Scientist: The target is a phosphoribosyltransferase from Sphingosinicella, and the site is a patch of helix and loop where arginines lie beside nonpolar residues. The binder is a nanobody, numbered sequentially along its chain.

Target: MAGCYDMPMERAVFQLLKRTGAGFVDLLLPPRCPSCRTIVSEDGNFCVPCWSRLNFLTAPMCACCGLPFPYSTGDDTRCGACMETPPPFDHARAALAYNGPSAGLVLALKHGDRTGLARIMAGMMARAAAPMLADRPLLMPVPLHTRRLRLRRFNQAALLAHALARRTGLSVLTTALARVRDTPISRGMSRRQRAENVRGAIRVRAATHIKGAHVLLVDDVMTTGATAEACARALRRAGAARIDIVTFARVTHDTVEQG

Starting binder: ELQLVESGGGLVQAGGSLTVSCAASGDIRNILRMGWSRQAPGKERELVAEIYIGGRKLYADTVKGRFTISRDNAKNTLYLQMNSLKPEDTAMYYCAARTVFSPSDEYTHWGQGTQVTVSG

Predicted starting complex, target first:
């Protein structure tokens, strides 16, 4: 519960005293909780009930993939899966465990016109990725299929990558990775077959920018990690020196569907 | 706890140059943005320059072309190189930092300041 109180209340009061113009905007467009839309005292704040339902991922965790541990284990401990089969990326971190509340935020981002929500989500992602940022990584969103981009003209990973770039001052290459296979998920495909279908479809389009680079892949949710691994393999083949991943949420195997 | 300590202030003649420094210690890996602000007697504090962890730099119009902000990540030190100094640049110069833990865009940590006085 200590994490729930890292946002000091005295800061909110201090911010109000400094906002001469914000008072006028607040009367017309009051700040609202990103999750439930209840009016709150400051833009970007969750109301207390919604805040308490978020499950922030913090240490102790796997040094590689960021899977949380129930006990203190030391800074370099890796989970059994990462020890047995090292992933093609160097480090992965997520802001939140995937649960009902975090899934609701991901869904809300999908409905478009949510640049304010993307900013808030990117702030939480910047906190999770803080150890990675000092090396000035190049941000890259995990791609949607090229054909689906033309049809939908929306990629949540790209929206989050740009919001993260605005907050951190990092550079982003939006189109450096592309999916070249537009294969729909067929009925009857196993989890392994779906992962292999995605794995073979990632191409690097900006290889000269990638050689020797530190890349930070950006995505909204890490489930199995198959897409992130496919991107990481392609980047490694193109000569990336370091490949890290940041997502808004991840599945942790103790995630329970909540109504 | 993040701590910021400025140094390098002093007296300089108009047209001269001076570099001020800010050493950061403690939780330095959480810094998203650092900057310099200044306050002259009887005036409000004003932003001079800022640098994001990603390298983007911003300057106040009154100092563009004369001042250069930079950061040495190995030494965890922020610099402000001030050239072509004017008497109007006379002020207490404050180092500031913002960390990943702040939801607002405002600076959360401040040094005690270093005095720059431009004579002539």
């Amino acid at each position: 519960m200590a994490g729930c109180y890292d946002m000091p209340m005295e800061r909110a009061v201090f911010q109000l005293l400094k906002r001469t113009g914000a008072g006028f905007v607040d009367l017309l467009l009051p700040p609202r909780c990103p999750s439930c839309r209840t009016i709150v005292s400051e833009d970007g704040n969750f109301c207390v009930p919604c805040w308490s339902r978020l499950n922030f991922l913090t240490a102790p965790m796997c040094a590689c993939c960021g899977l949380p541990f129930p006990y203190s284990t030391g800074d370099d401990t890796r989970c059994g899966a990462c020890m047995e089969t090292p992933p093609p990326f160097d480090h992965a971190r997520a802001a939140l465990a995937y649960n009902g509340p975090s899934a609701g935020l991901v869904l809300a981002l999908k409905h478009g016109d949510r640049t304010g929500l993307a900013r808030i989500m990117a702030g939480m992602m910047a906190r999770a990725a803080a150890p990675m940022l000092a090396d000035r990584p190049l941000l890259m969103p995990v791609p949607l299929h090229t054909r689906r981009l033309r049809l939908r003209r929306f990629n949540q990973a790209a929206l989050l990558a740009h919001a993260l770039a605005r907050r951190t001052g990092l550079s982003v290459l939006t189109t450096a990775l592309a999916r070249v296979r537009d294969t729909p998920i067929s009925r009857g495909m196993s989890r392994r077959q779906r992962a292999e279908n995605v794995r073979g479809a990632i191409r690097v389009r900006a290889a000269t920018h990638i050689k020797g680079a530190h890349v930070l892949l950006v995505d909204d949710v890490m489930t199995t990690g198959a897409t992130a691994e496919a991107c990481a393999r392609a980047l490694r083949r193109a000569g990336a020196a370091r490949i890290d991943i940041v997502t808004f949420a991840r599945v942790t195997h103790d995630t329970v569907e909540q109504g | 706890e993040l701590q910021l300590v400025e140094s390098g202030g002093g007296l300089v003649q108009a047209g001269g140059s001076l570099t001020v420094s800010c050493a950061a210690s403690g939780d330095i890996r959480n810094i998203l943005r650092m900057g310099w602000s200044r306050q002259a007697p009887g005036k409000e504090r004003e932003l001079v320059a800022e640098i994001y962890i990603g390298g983007r730099k911003l300057y106040a119009d009154t100092v563009k072309g004369r001042f250069t902000i930079s950061r040495d990540n190995a030494k965890n030190t922020l610099y402000l190189q001030m050239n072509s100094l004017k008497p109007e640049d006379t002020a207490m110069y404050y180092c500031a930092a913002r960390t990943v833990f702040s939801p607002s865009d405002e600076y959360t940590h401040w040094g005690q300041g270093t005095q720059v006085t431009v004579s002539g």

Colleague: Every structure and binding effect we discuss is a computed prediction, not a measurement. Initially, the binder's Leu32, Tyr52, Ile53, Gly54, Arg56 and Ser102 gather around the target stretch from Arg166 to Gly169, while its Val100 and Phe101 rest against target Arg127.

Scientist: What's the binding verdict on threonine in place of Leu32, with aspartate in place of Ser102?

Colleague: Unfavorable: much weaker predicted binding. Leu32 in CDR1 lies against target Arg167, and Ser102 in CDR3 hydrogen-bonds to that arginine through its backbone. The variant has no reliable pose. Aspartate might seem to suit arginine, but the original bond needs no charged side chain, and threonine offers less nonpolar surface.

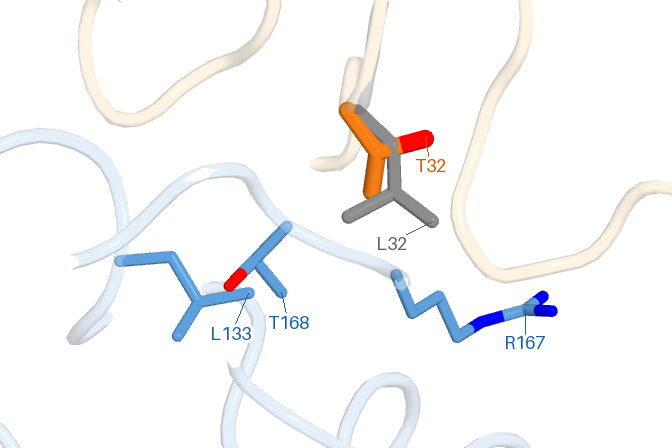
Threonine in place of Leu32, overlaid on the earlier pose, with the old side chain gray, the new one orange, and target Leu133, Arg167 and Thr168 blue. Throughout, dashed lines are the polar contacts of just the one model drawn; the text goes by what most predictions agree on, which may be fewer bonds.

Scientist: I'd welcome your opinion on whether valine in place of Arg33 pushes affinity up or down.

Colleague: Up, by prediction, so this becomes the incumbent, the design we build on. Neither residue at this CDR1 position keeps a lasting contact with the target. Shedding a positive charge near an arginine-rich site may help, but that is an inference.

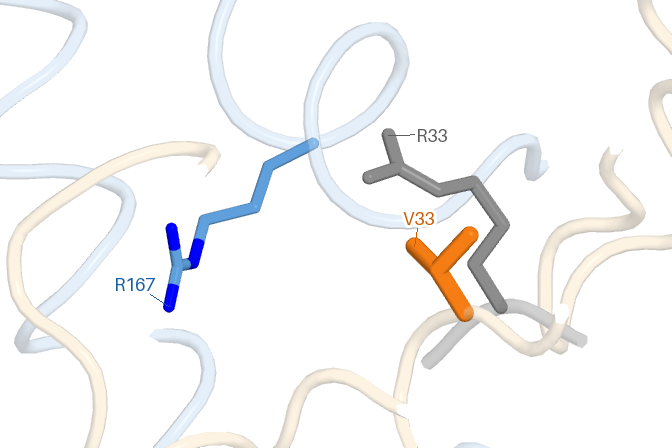
Valine in place of Arg33, shown with target Arg167.

Scientist: Does glutamine in place of Leu32, with asparagine in place of Ile53, do anything to binding at all?

Colleague: Yes, it greatly weakens predicted binding, and no dependable pose emerges. Ile53 in CDR2 nestles against target Leu133, Ala134 and Thr168, while Leu32 meets target Arg167. Polar amides probably replace that hydrocarbon packing poorly, though either mutation could be responsible.

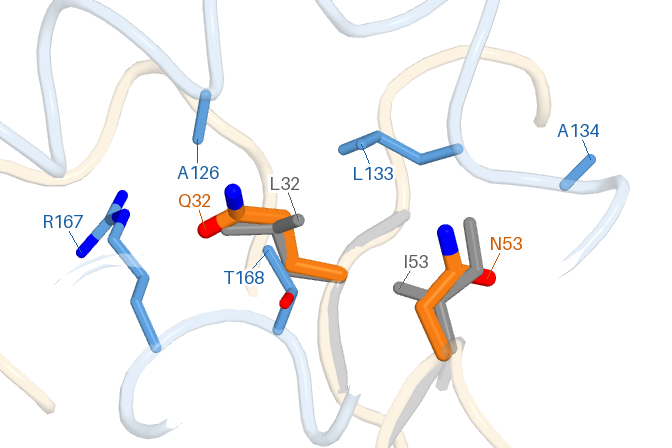
Glutamine in place of Leu32 and asparagine in place of Ile53, overlaid on the earlier pose beside target Leu133, Ala134, Arg167 and Thr168.

Scientist: What's the verdict on glutamate in place of Arg98?

Colleague: Unfavorable: binding is expected to be far weaker. Arg98 in CDR3 sits near target Arg167, so reversing its charge looks attractive, yet the variant cannot be placed with confidence. The contacts don't explain this; perhaps the binder's arginine supports its own loop.

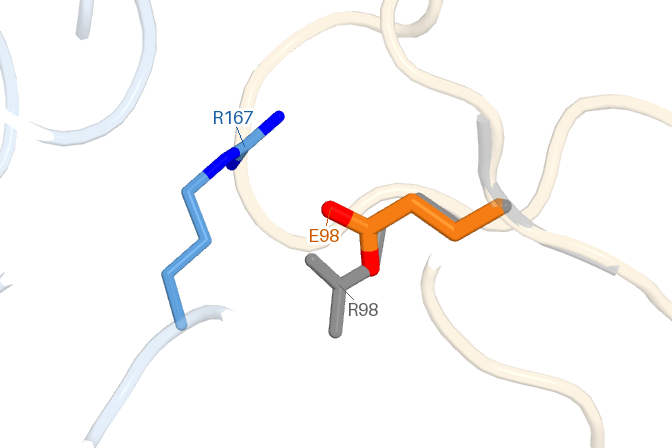
Glutamate in place of Arg98, overlaid on the earlier pose beside target Arg167.

Scientist: Does phenylalanine in place of Ile53, with leucine in place of Arg56, push affinity up or down?

Colleague: Far down in the prediction, with no convincing pose. Arg56 in CDR2 hydrogen-bonds to the backbone of target Arg166, which leucine's side chain cannot do. Phenylalanine keeps position 53 nonpolar, but its ring may be too bulky there.

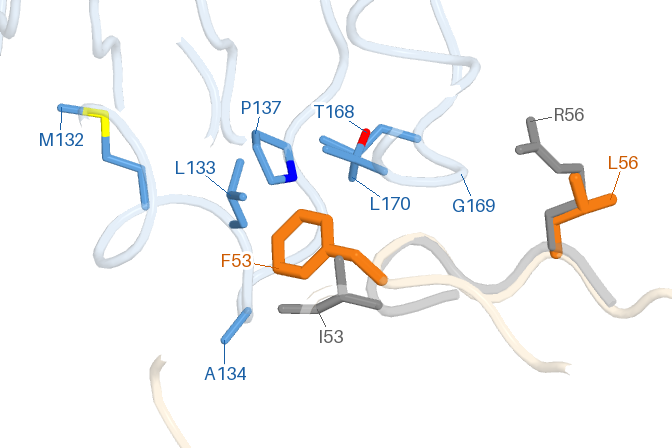
Phenylalanine in place of Ile53 and leucine in place of Arg56, overlaid on the earlier pose beside target Leu133, Ala134, Thr168 and Gly169.

Scientist: Does phenylalanine in place of Ile53 do anything when paired with tyrosine in place of Arg98?

Colleague: Yes, the pair sharply weakens modelled binding. Tyrosine removes a like charge near target Arg167, but the pose becomes uncertain. Losing either isoleucine's fit against target Leu133 or a structural role of Arg98 could account for that.

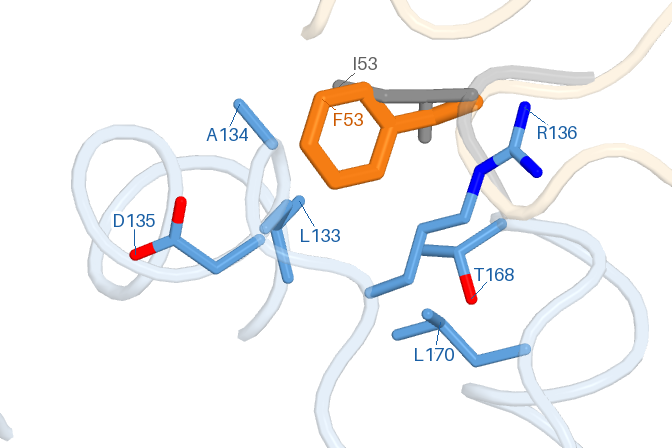
Phenylalanine in place of Ile53, overlaid on the earlier pose beside target Leu133, Ala134, Arg136 and Thr168.

Scientist: And the verdict on phenylalanine in place of Ile53, with arginine in place of Glu106?

Colleague: Unfavorable: much weaker computed binding, without a trustworthy pose. Glu106 in CDR3 lies near target Glu42, so arginine could in principle turn repulsion into attraction. Phenylalanine is the common suspect in these three rounds, although it never appears alone.

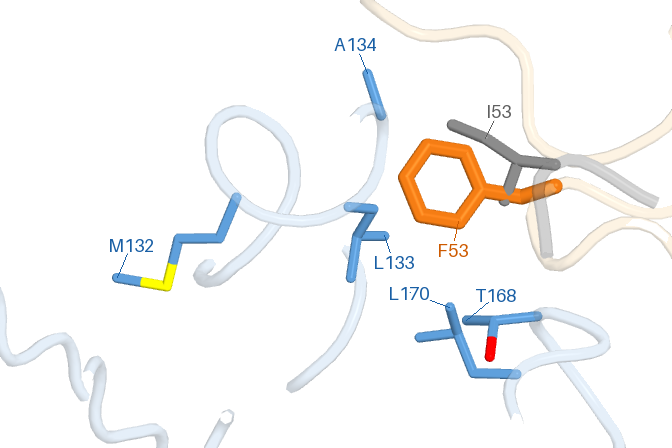
Phenylalanine in place of Ile53, overlaid on the earlier pose beside target Met132, Leu133, Ala134 and Thr168.

Scientist: Which way does glutamine in place of Tyr52 push affinity?

Colleague: Down, steeply, in the prediction. Tyr52 in CDR2 lies across target Arg167, Thr168 and Gly169, and with glutamine no clear pose remains. A broad ring probably covers this stretch better than a flexible amide.

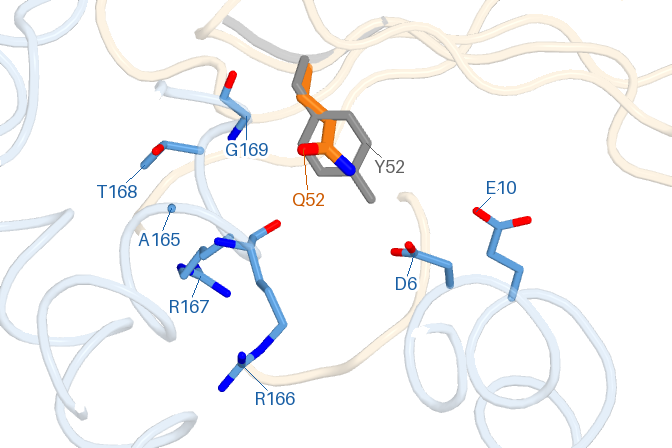
Glutamine in place of Tyr52, overlaid on the earlier pose beside target Arg167, Thr168 and Gly169.

Scientist: Does isoleucine in place of Leu32, with histidine in place of Leu58, do anything to binding?

Colleague: Yes, it greatly strengthens predicted binding, and both join Val33 in the new incumbent. Ile32 leans on target Arg167 as leucine does, while position 58 in CDR2 has no persistent target contact before or after. The pose shifts, and binder Ile53 leaves target Ala134. Arg29 in CDR1 now touches that alanine, hydrogen-bonds to the backbone of target Pro131 and forms a salt bridge with target Asp135. That foothold plausibly explains the gain, but neither mutation can take sole credit.

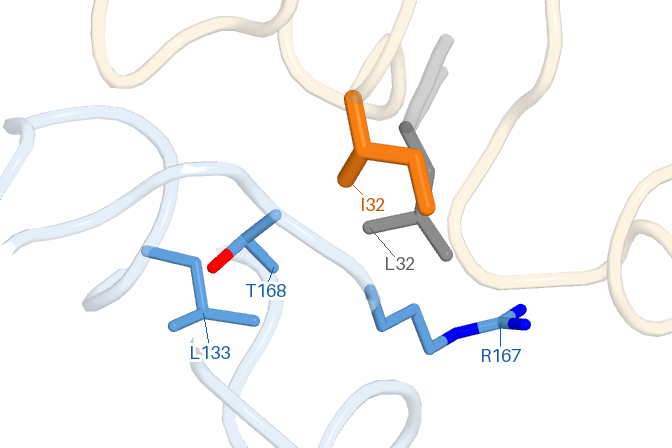
Isoleucine in place of Leu32, shown with target Leu133, Arg167 and Thr168.

Scientist: What's the verdict on leucine in place of Val100, with arginine in place of Glu106?

Colleague: Unfavorable: far weaker modelled binding. Leu100 in CDR3 keeps valine's contacts with target Ala126, Arg127 and Ala130, and its backbone bond to target Arg167. Neither residue at 106 steadily touches the target. However, binder Arg29 loses its foothold, which suggests an indirect effect of one or both mutations.

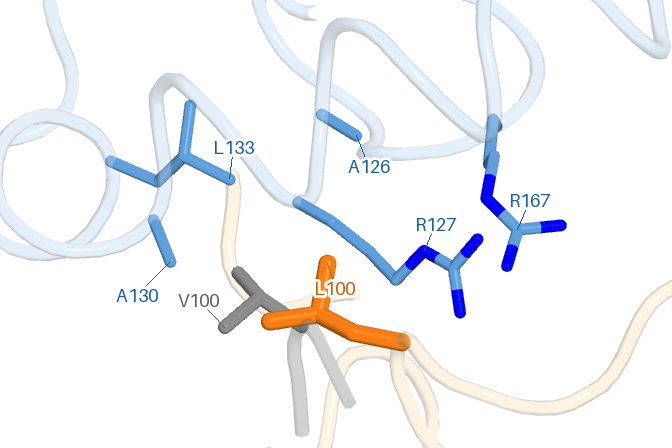
Leucine in place of Val100, shown with target Ala126, Arg127, Ala130 and Arg167.

Scientist: I'd welcome your opinion on lysine in place of Arg29, with arginine in place of Tyr52. Up or down?

Colleague: Predicted affinity goes far down. Lysine still touches target Ala134 but loses the bonds to Pro131 and Asp135, so positive charge alone may not suffice. Arg52 hydrogen-bonds to the backbone of target Arg167 instead of packing against that residue, and binder Arg56 lets go of target Arg166.

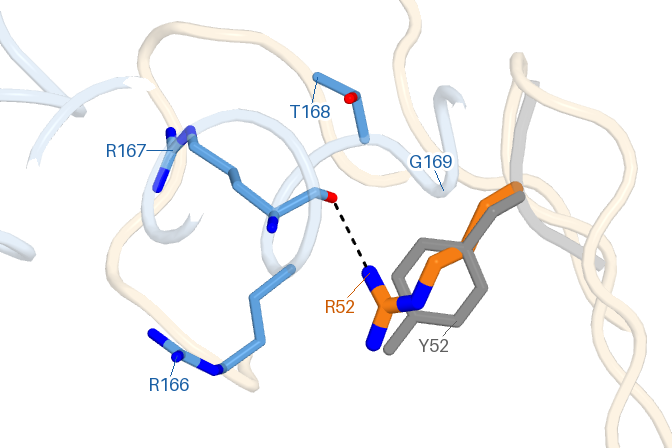
Arginine in place of Tyr52, shown with target Arg166, Arg167, Thr168 and Gly169.

Scientist: Does alanine in place of Glu106 do anything at all?

Colleague: Yes, it weakens computed binding greatly, though neither residue holds a regular target contact. Elsewhere, binder Ile53 loses its backbone bond with target Thr168, and binder Arg56 stops packing against target Arg166. Glutamate may help maintain the binder's shape.

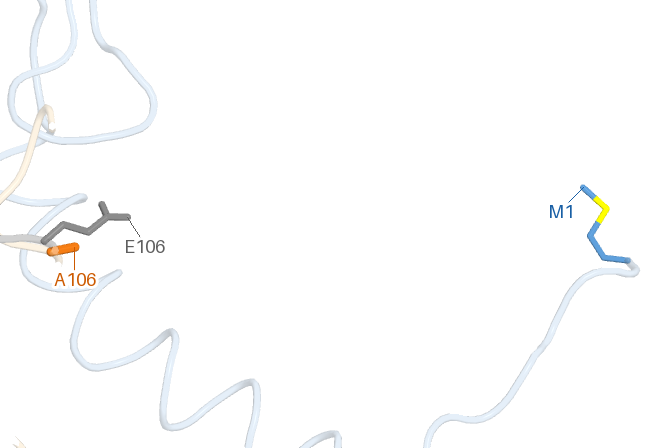
Alanine in place of Glu106, shown with target Met1.

Scientist: What's the verdict on valine in place of Ile32, with methionine in place of Arg56?

Colleague: Unfavorable: much weaker expected binding, and the pose is unresolved. Valine has less reach toward target Arg167, and methionine cannot donate arginine's hydrogen bond to the backbone of target Arg166. Either loss could matter.

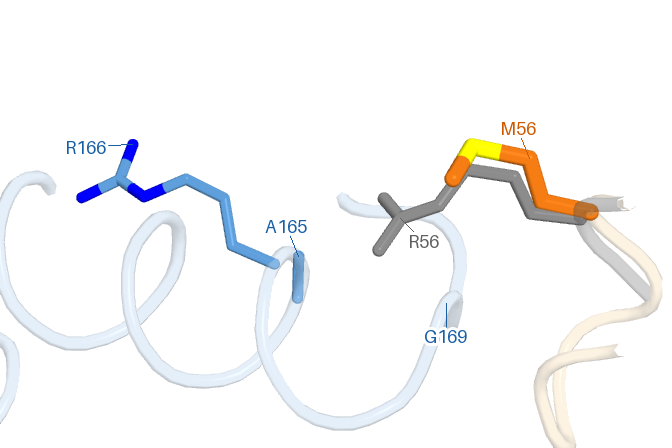
Methionine in place of Arg56, overlaid on the earlier pose beside target Ala165, Arg166 and Gly169.

Scientist: Does leucine in place of Ile32, with leucine in place of Glu106, move affinity up or down?

Colleague: Down a long way, by prediction, with no reliable placement. Leucine at 32 meets target Arg167 in earlier designs, so it can fit. Since replacing Glu106 can be costly by itself, this round doesn't isolate isoleucine's contribution.

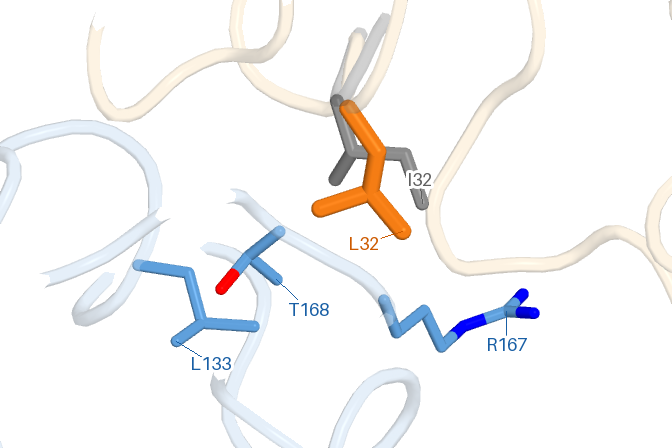
Leucine in place of Ile32, overlaid on the earlier pose beside target Leu133, Arg167 and Thr168.

Scientist: Does aspartate in place of Glu106 change binding at all?

Colleague: Yes, predicted binding is far weaker. Aspartate keeps the charge on a shorter side chain and likewise has no stable target contact, yet the pose shifts. Binder Ile53 gains target Ala134 but loses Leu133 and the backbone bond with Thr168, and binder Arg56 no longer rests against target Arg166. Binder Asn73 hydrogen-bonds to target Arg136, but binder Arg71 brings a like charge close to it. I infer that length matters at 106, and charge alone is not enough.

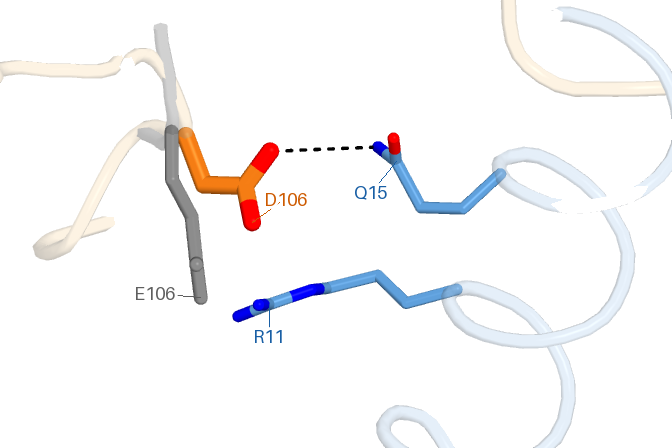
Aspartate in place of Glu106, with the old binder overlaid on the new pose, shown with target Arg11 and Gln15.

Scientist: Which design comes out best overall?

Colleague: The incumbent carrying Ile32, Val33 and His58. It has a confidently modelled interface and is predicted to bind far better than the start.

Its sequence: ELQLVESGGGLVQAGGSLTVSCAASGDIRNIIVMGWSRQAPGKERELVAEIYIGGRKHYADTVKGRFTISRDNAKNTLYLQMNSLKPEDTAMYYCAARTVFSPSDEYTHWGQGTQVTVSG

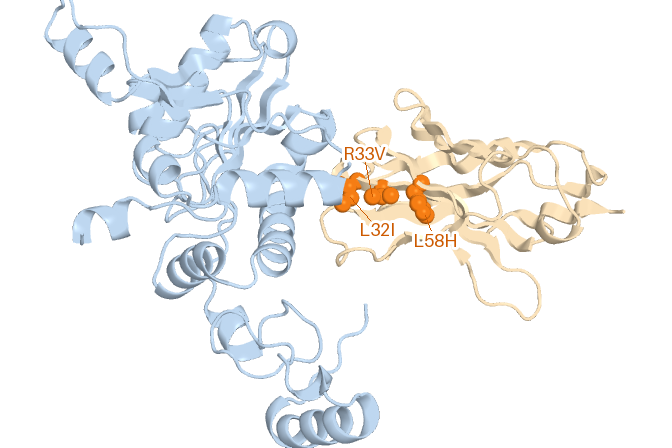
The whole final complex, with the target pale blue, the binder pale orange and side chains that differ from the start as orange spheres.

Scientist: So what does this target want from a binder?

Colleague: The predictions favor close packing and backbone hydrogen bonds around target Arg166 to Gly169. On the binder, that means isoleucine at 32, tyrosine's ring at 52, and a branched nonpolar residue at 53 that also reaches target Leu133. The backbones of binder Ile53 and Gly54 bond with target Thr168, and those of binder Val100 and Ser102 with target Arg167. Nonpolar Val100 and Phe101 cover target Arg127.

They also favor binder arginines at 29, for target Pro131 and Asp135, and at 56, for the backbone of target Arg166. Behind those contacts, they favor keeping the binder's Val33, His58, Arg98 and Glu106. They disfavor glutamine at 52 and reversing Arg98's charge simply because a like charge is nearby. Polar residues at 32 or 53 and a bulky ring at 53 also look unpromising, though that evidence comes only from paired mutations.